The target is a type II toxin-antitoxin system HipA family toxin from Caudoviricetes.

Target sequence: MLEHNWKYERYKDEYLGKSHKFLENELNYYTKKLDKLQHKLEINRKNMTYINKYFNRMSERKYLWKINAIEEILNEYNSKYKLGSVL

Starting minibinder: HLSPEGREALKRKIARNLEGTKKAGQNELADSQQMLREAQTAYAETARAGGEGAPARLAELASQIAETQAEIATIQREIAIINVDLRIVRS

Computed backbone of the complex, before any changes:
Amino acid sequence: MLEHNWKYERYKDEYLGKSHKFLENELNYYTKKLDKLQHKLEINRKNMTYINKYFNRMSERKYLWKINAIEEILNEYNSKYKLGSVL
Amino acid sequence: HLSPEGREALKRKIARNLEGTKKAGQNELADSQQMLREAQTAYAETARAGGEGAPARLAELASQIAETQAEIATIQREIAIINVDLRIVRS
């Protein structure tokens, strides 16, 4: 867990106001990037140098932050529409 | 345990991983440099506008700037290490 809450808020700000479709595409994109990175880390764990760990961990955190920000915004969109349609 | 062919294949795999990691590091450097510019701009704007909350906000922005500058220095050092590793694996 990173102490850089302002960086997470920056990602949220970038995604606020984007369409539902844009956000779904971005979510799919970063989910795929995260999956590929985690697979790569697992396969190459014993062959990675310290430098590989540093940048790969930075990328992993970034992808997780973007995914979480998008999911939070999409959840707000879905909750808003659900409230309007609940009977 | 590796044949000469196996050792060269391993070296190529290591080099490709290092090159991919270097590209990721260069992307992180660009992102951090952009965050630094944004924080510096926000600092200048906050200082100019002033107001009741400005001292606290300036302190937060100063902390973000220092943190980002330290991160940039670390990223640059790690990229330099990758370049050394690439020369080693290719020798």

Every structure and binding outcome here is a prediction from a modelled interface, not a measurement.

The D31E+E78L variant looks, in the model, like a far better binder than the starting design. On the binder's first helix, E31 reaches one carbon further than aspartate, keeping the salt bridge to target K62 and adding a hydrogen bond to target Y11. On the second helix, L78 lies against target Y54 and F55, as the glutamate does, and also meets target I51. Leucine plausibly suits this nonpolar patch because no charge has to be buried, though either edit could drive the gain. This variant becomes the parent sequence.

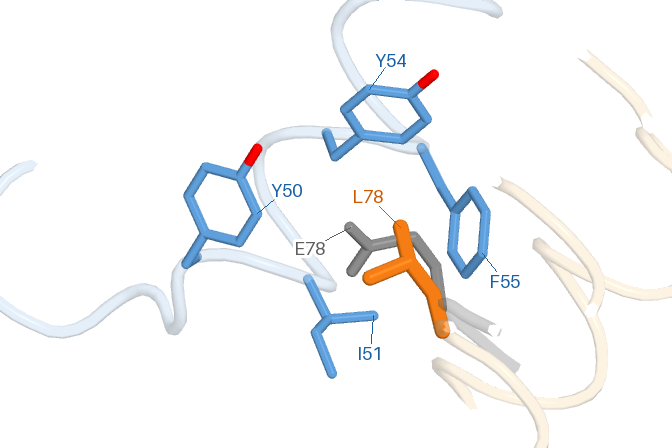
E78L is shown beside target Y50, I51, Y54 and F55, with the old side chain gray, the new one orange and the target's residues blue. In every panel, a dashed line is a polar contact in that particular model; the text goes by what most predictions agree on, which may be fewer bonds.

For E71Q+I75Q, predicted binding is far weaker than that of the parent sequence, and the binder finds no reliable placement. In the parent sequence, E71 pairs with target K7, and I75 rests on target F55 and M58. The glutamines remove a charge from one site and make the other polar, and either could be costly. Both edits are dropped.

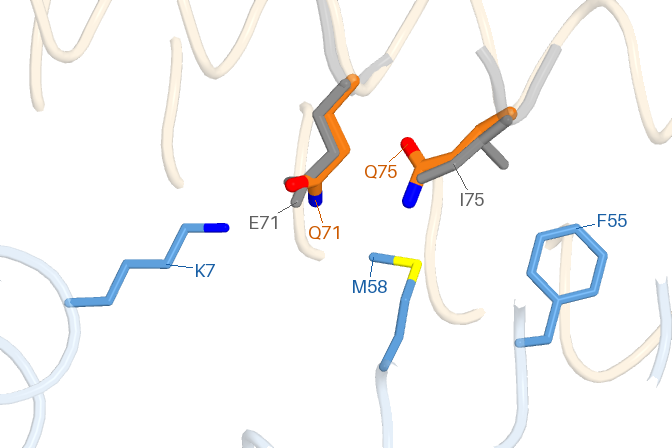
I75Q and E71Q are laid onto the parent sequence's pose near target K7, F55 and M58.

Set against the parent sequence, M35Q+Q64M is expected to bind far more weakly. The binder's M35 spreads across target W6, K7, R10 and Y11, whereas Q35 keeps only K7. Binder position 64 touches target W6 either way, but nearby E67 stops leaning on that ring. A flexible nonpolar side chain probably fills the space at 35 better than an amide does. The parent sequence stays.

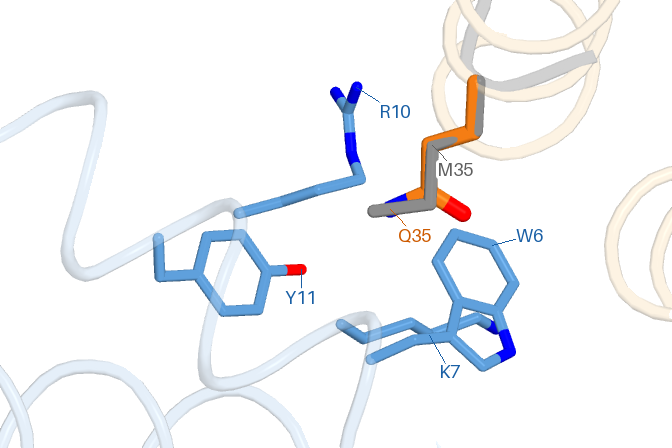
M35Q is shown among target W6, K7, R10 and Y11.

Predicted binding with E38A+E71R worsens sharply, leaving no trustworthy model of the complex. Alanine removes the salt bridge from binder E38 to target R10, while arginine puts a positive charge where E71 pairs with target K7. This basic stretch of the target seems to want acidic partners, although the two losses cannot be separated. Neither edit is kept.

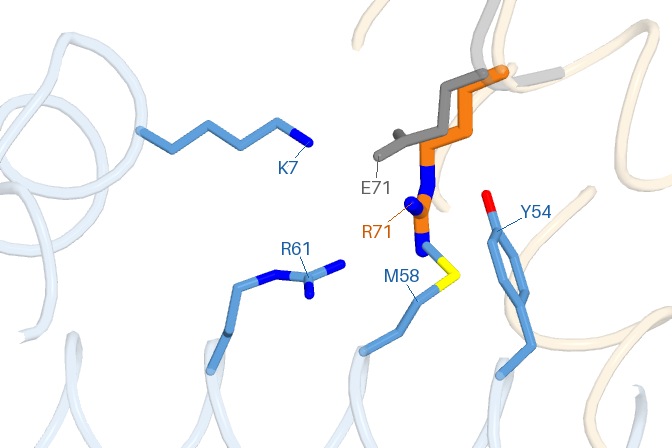
E71R is overlaid on the parent sequence's pose beside target K7, Y54, M58 and R61.

The G25F+I75S variant is modelled as a far worse binder than the parent sequence, with no convincing docked position. Binder G25 only grazes target F55, and a phenyl ring may not fit where glycine does. Serine at 75 also takes away most of the hydrocarbon that covers target F55 and M58. Crowding, a cavity or both could be responsible, and the variant is discarded.

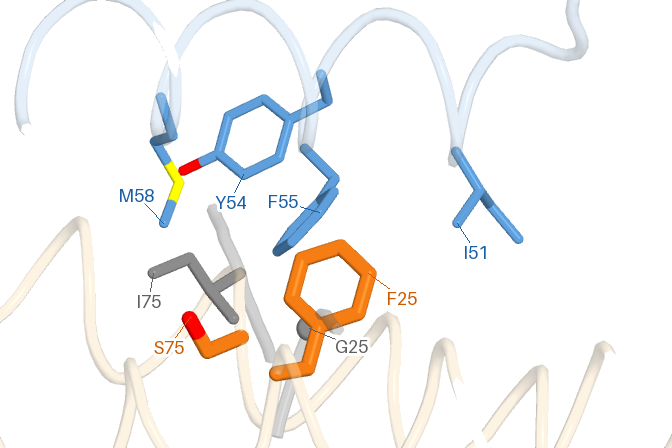
G25F and I75S appear with target I51, Y54, F55 and M58.

With E28Y+M35V, computed binding is weaker than that of the parent sequence. Binder Y28 gives up the salt bridge to target K62, but lies along target F55, M58 and S59, hydrogen bonding to S59 and the F55 backbone. The shorter V35 keeps target W6 while losing K7, R10 and Y11, and binder E31 loses its hydrogen bond to target Y11. These losses may outweigh whatever the ring offers, and neither edit is carried forward.

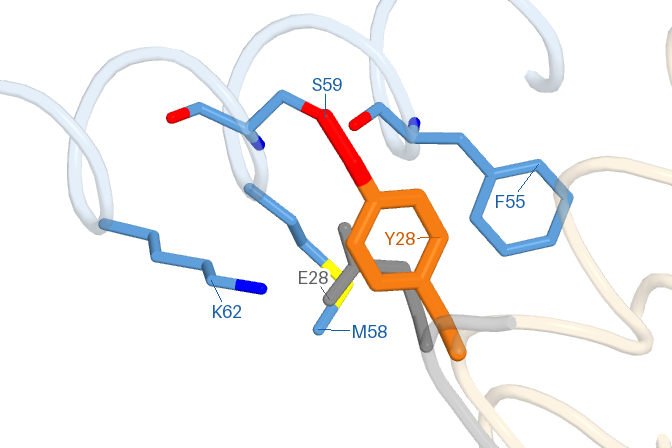
E28Y is shown next to target F55, M58, S59 and K62.

So, A24N+L78F versus the parent sequence: they are predicted to bind about equally. Binder N24 makes fuller contact with target F55 than alanine does, and F78 adds target Y50 to the patch that leucine covers. More contact does not automatically make a better design, and the parent sequence is retained.

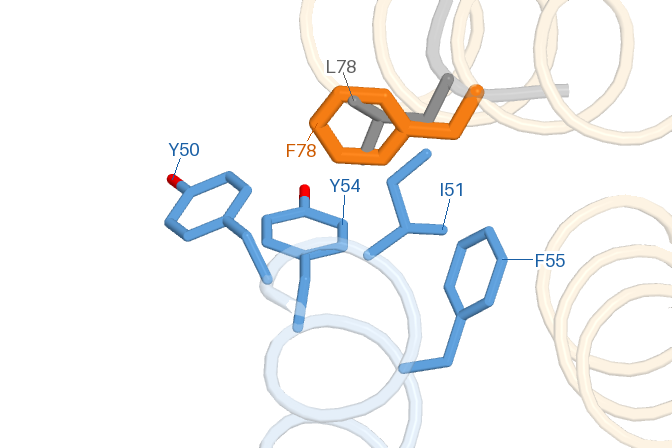
L78F is drawn with target Y50, I51, Y54 and F55.

Modelled binding with M35Y+E71Y falls steeply, and no dependable pose emerges. A rigid ring at binder position 35 may be unable to follow methionine's path among target W6, K7, R10 and Y11. Tyrosine at 71 also lacks the charge that pairs with target K7. Both edits are set aside.

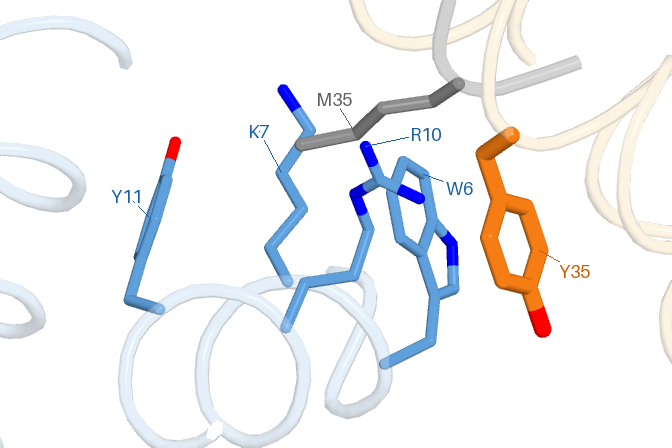
M35Y appears alongside target W6, K7, R10 and Y11.

The E31Q+E67K variant looks like a far poorer binder than the parent sequence in the prediction, and its placement is uncertain. Glutamine preserves the length of binder E31 but cannot form its salt bridge to target K62. Lysine replaces E67, which hydrogen bonds to target W6, and may be repelled by neighboring target K7. The parent sequence keeps both glutamates.

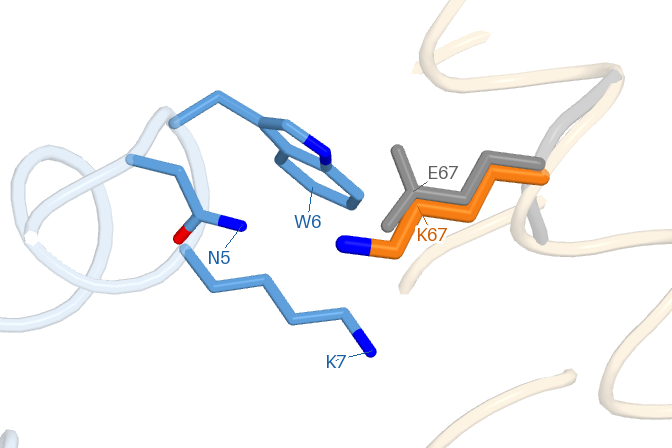
E67K is placed on the parent sequence's pose near target N5, W6 and K7.

For I79S+I82T, expected binding is on par with that of the parent sequence. Binder position 79 only skims target F55 before and after, while T82 draws back from target I51. Since smaller, polar residues are tolerated, these isoleucines probably lie at the rim of the interface. The edits are not adopted.

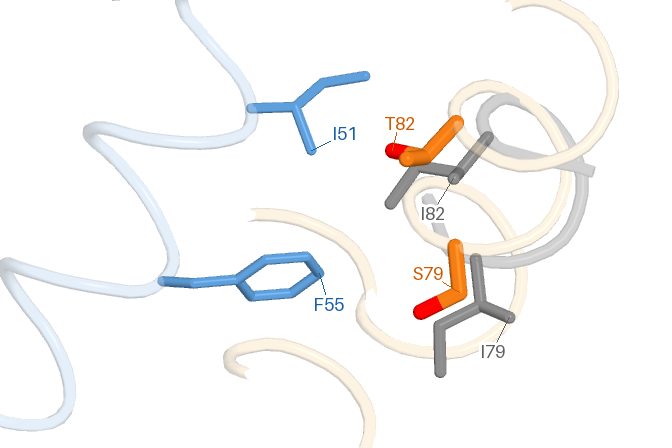
I82T and I79S are shown with target I51 and F55.

Compared with the parent sequence, T68L+L78F is predicted to bind about the same. Binder L68 turns a glancing contact with target W6 into a fuller one, and F78 again reaches target Y50. With phenylalanine present in both this variant and A24N+L78F, leucine appears to be large enough at 78. The parent sequence is unchanged.

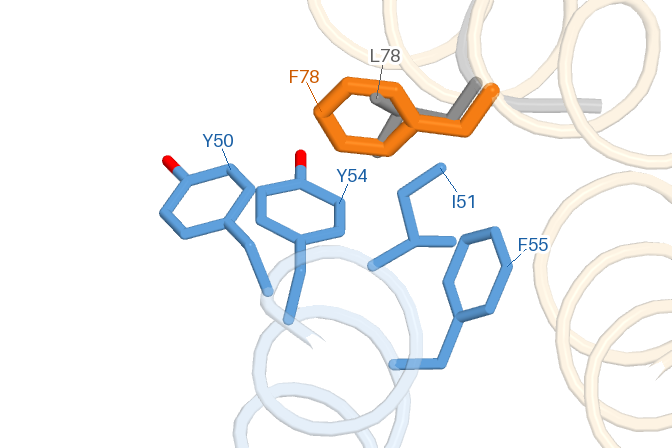
L78F sits beside target Y50, I51, Y54 and F55.

Predicted binding with E28H+Q64R improves. Binder H28 loses the salt bridge to target K62 but keeps the contact with target M58 and the hydrogen bond to S59. It also settles against target F55 and S59 and hydrogen bonds to the F55 backbone. Binder E31 still pairs with target K62, which may make a second acid dispensable, and now nestles against that lysine and target Y11. R64 touches target W6 just as glutamine does, so the contacts point toward histidine, without isolating it. This variant becomes the parent sequence.

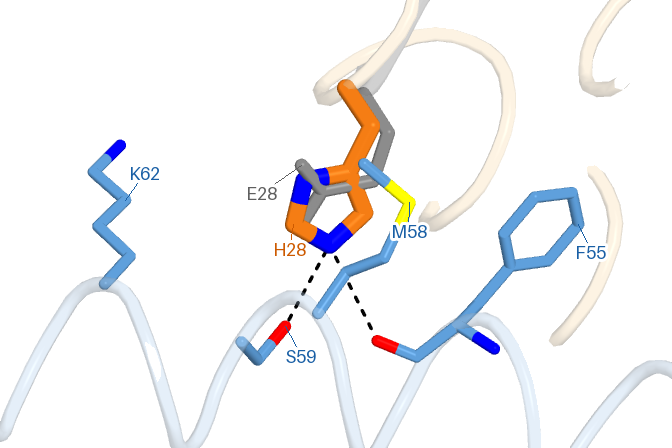
E28H is shown with target F55, M58, S59 and K62.

The E19L+S63D variant is modelled as neither a better nor a worse binder than the parent sequence. Neither binder position makes lasting contact with the target before or after, which probably explains why the changes in charge matter so little. The edits are left behind.

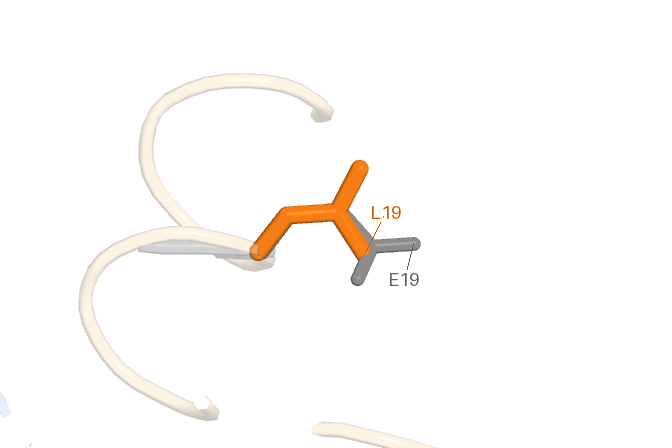
E19L is shown with no target residue close enough to draw.

With H28N+R64Q, predicted binding is weaker than that of the parent sequence. Binder N28 retains only target M58, losing the hydrogen bonds and close contacts with target F55 and S59, while Q64 still meets target W6. This again suggests that the ring at 28 is useful, though position 64 has once more changed with it. H28 and R64 stay.

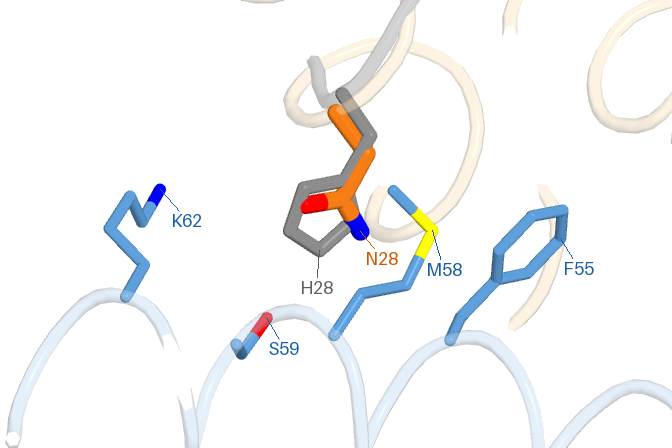
H28N appears near target F55, M58, S59 and K62.

So, E52P+D85S versus the parent sequence: computed binding is about equal. Position 52 lies in the binder's loop and 85 toward the end of its second helix, and neither engages the target. Loops often accept proline more readily than helices do, which may be why it is tolerated. Neither edit is kept.

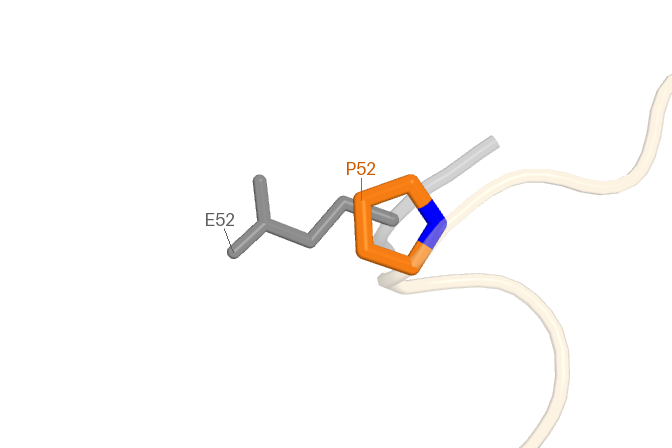
E52P is shown without target residues, as none lies near enough.

Expected binding with Q34L+R77L holds. Binder L34 gains only a faint touch on target R10, and position 77 has no persistent target partner in either form. Extra hydrophobic surface seems to offer little when it is hardly buried against the target. The parent sequence stands.

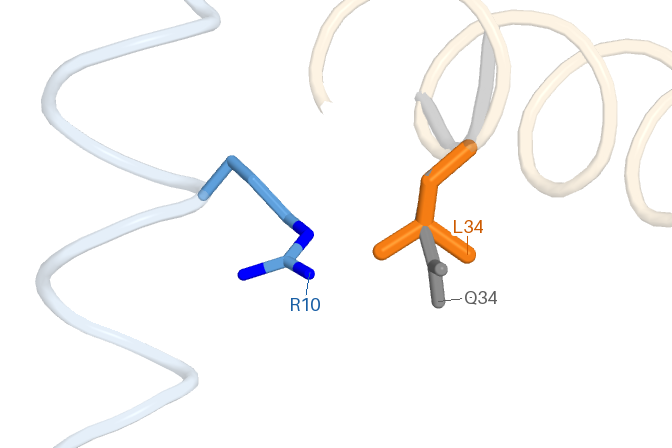
Q34L is drawn with target R10.

The T74K+I82L variant looks much like the parent sequence in predicted binding. Binder K74 keeps the contact with target Y54 and adds a hydrogen bond to target Y50, while L82 meets target I51 as isoleucine does. The new bond may only repay the cost of ordering a flexible lysine and displacing water. The variant is not taken forward.

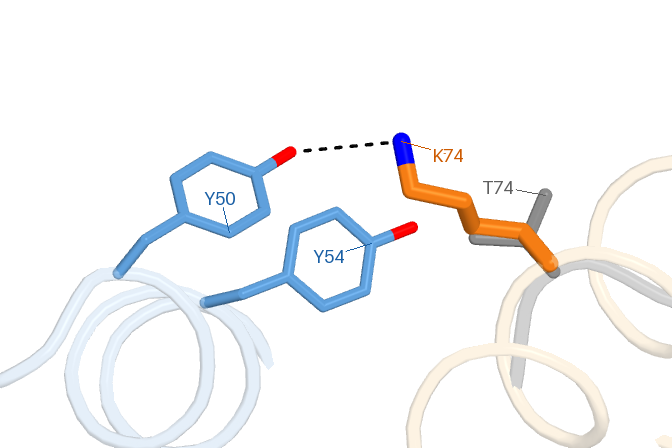
T74K is shown beside target Y50 and Y54.

For L78E+I79V, modelled binding is far weaker than that of the parent sequence. The binder shifts, E78 keeps target Y54 but loses I51 and F55, and V79 has no stable contact. Binder T21 and H28 also come away from target F55. Because a variant with serine at 79 is tolerated, the likelier cause is the return of a charge to the nonpolar patch at 78. Both edits are dropped.

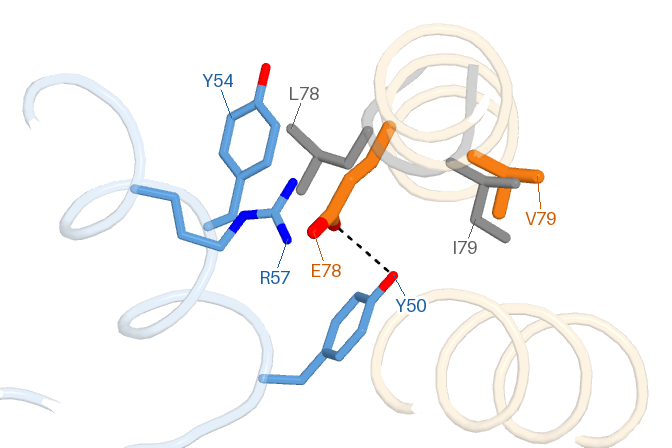
L78E and I79V are shown near target Y50, Y54 and R57, with the old binder laid onto the new pose.

Against the parent sequence, I75R+I82H is predicted to bind far more weakly, with no credible pose. Arginine brings a long, charged side chain to where binder I75 covers target F55 and M58, and histidine replaces the isoleucine beside target I51. Variants with threonine or leucine at 82 hold steady, so suspicion falls mainly on 75, although it is never edited alone. The variant is discarded.

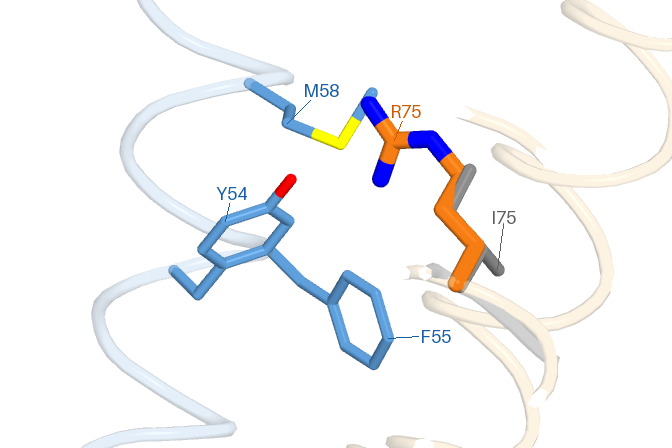
I75R is overlaid on the parent sequence's pose with target Y54, F55 and M58.

The best design overall carries E28H+D31E+Q64R+E78L. It has a confidently modelled interface and is predicted to bind far better than the starting design.

Final sequence: HLSPEGREALKRKIARNLEGTKKAGQNHLAESQQMLREAQTAYAETARAGGEGAPARLAELASRIAETQAEIATIQRLIAIINVDLRIVRS

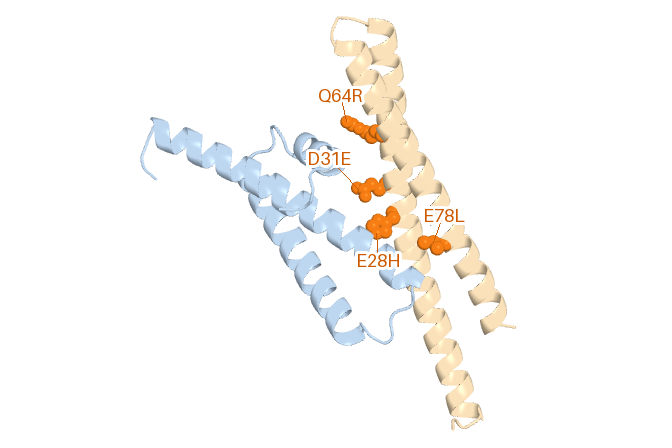
The whole final complex is shown with the target pale blue, the binder pale orange and the side chains that differ from the start as orange spheres.

The predictions favor a binder that covers target I51, Y54, F55 and M58 with nonpolar side chains: isoleucine at binder position 75, and leucine or phenylalanine at 78. They favor flexible methionine at 35 against target W6, K7 and Y11, and histidine at 28, in company with R64, where its ring can both touch and hydrogen bond to target F55 and S59. Around these, binder glutamates at 31, 38 and 71 pair with target K62, R10 and K7 respectively, and binder E67 hydrogen bonds to target W6. Because the edits come in pairs, each position's share remains an inference.

The predictions disfavor polar or charged residues at binder position 75, glutamate at 78, a shorter, polar or aromatic replacement at 35, and neutralizing or reversing those acids at 31, 38, 67 and 71. The substitutions tried at 24, 34, 68 and 74, modest changes at 79 and 82, and edits away from the interface bring no predicted gain.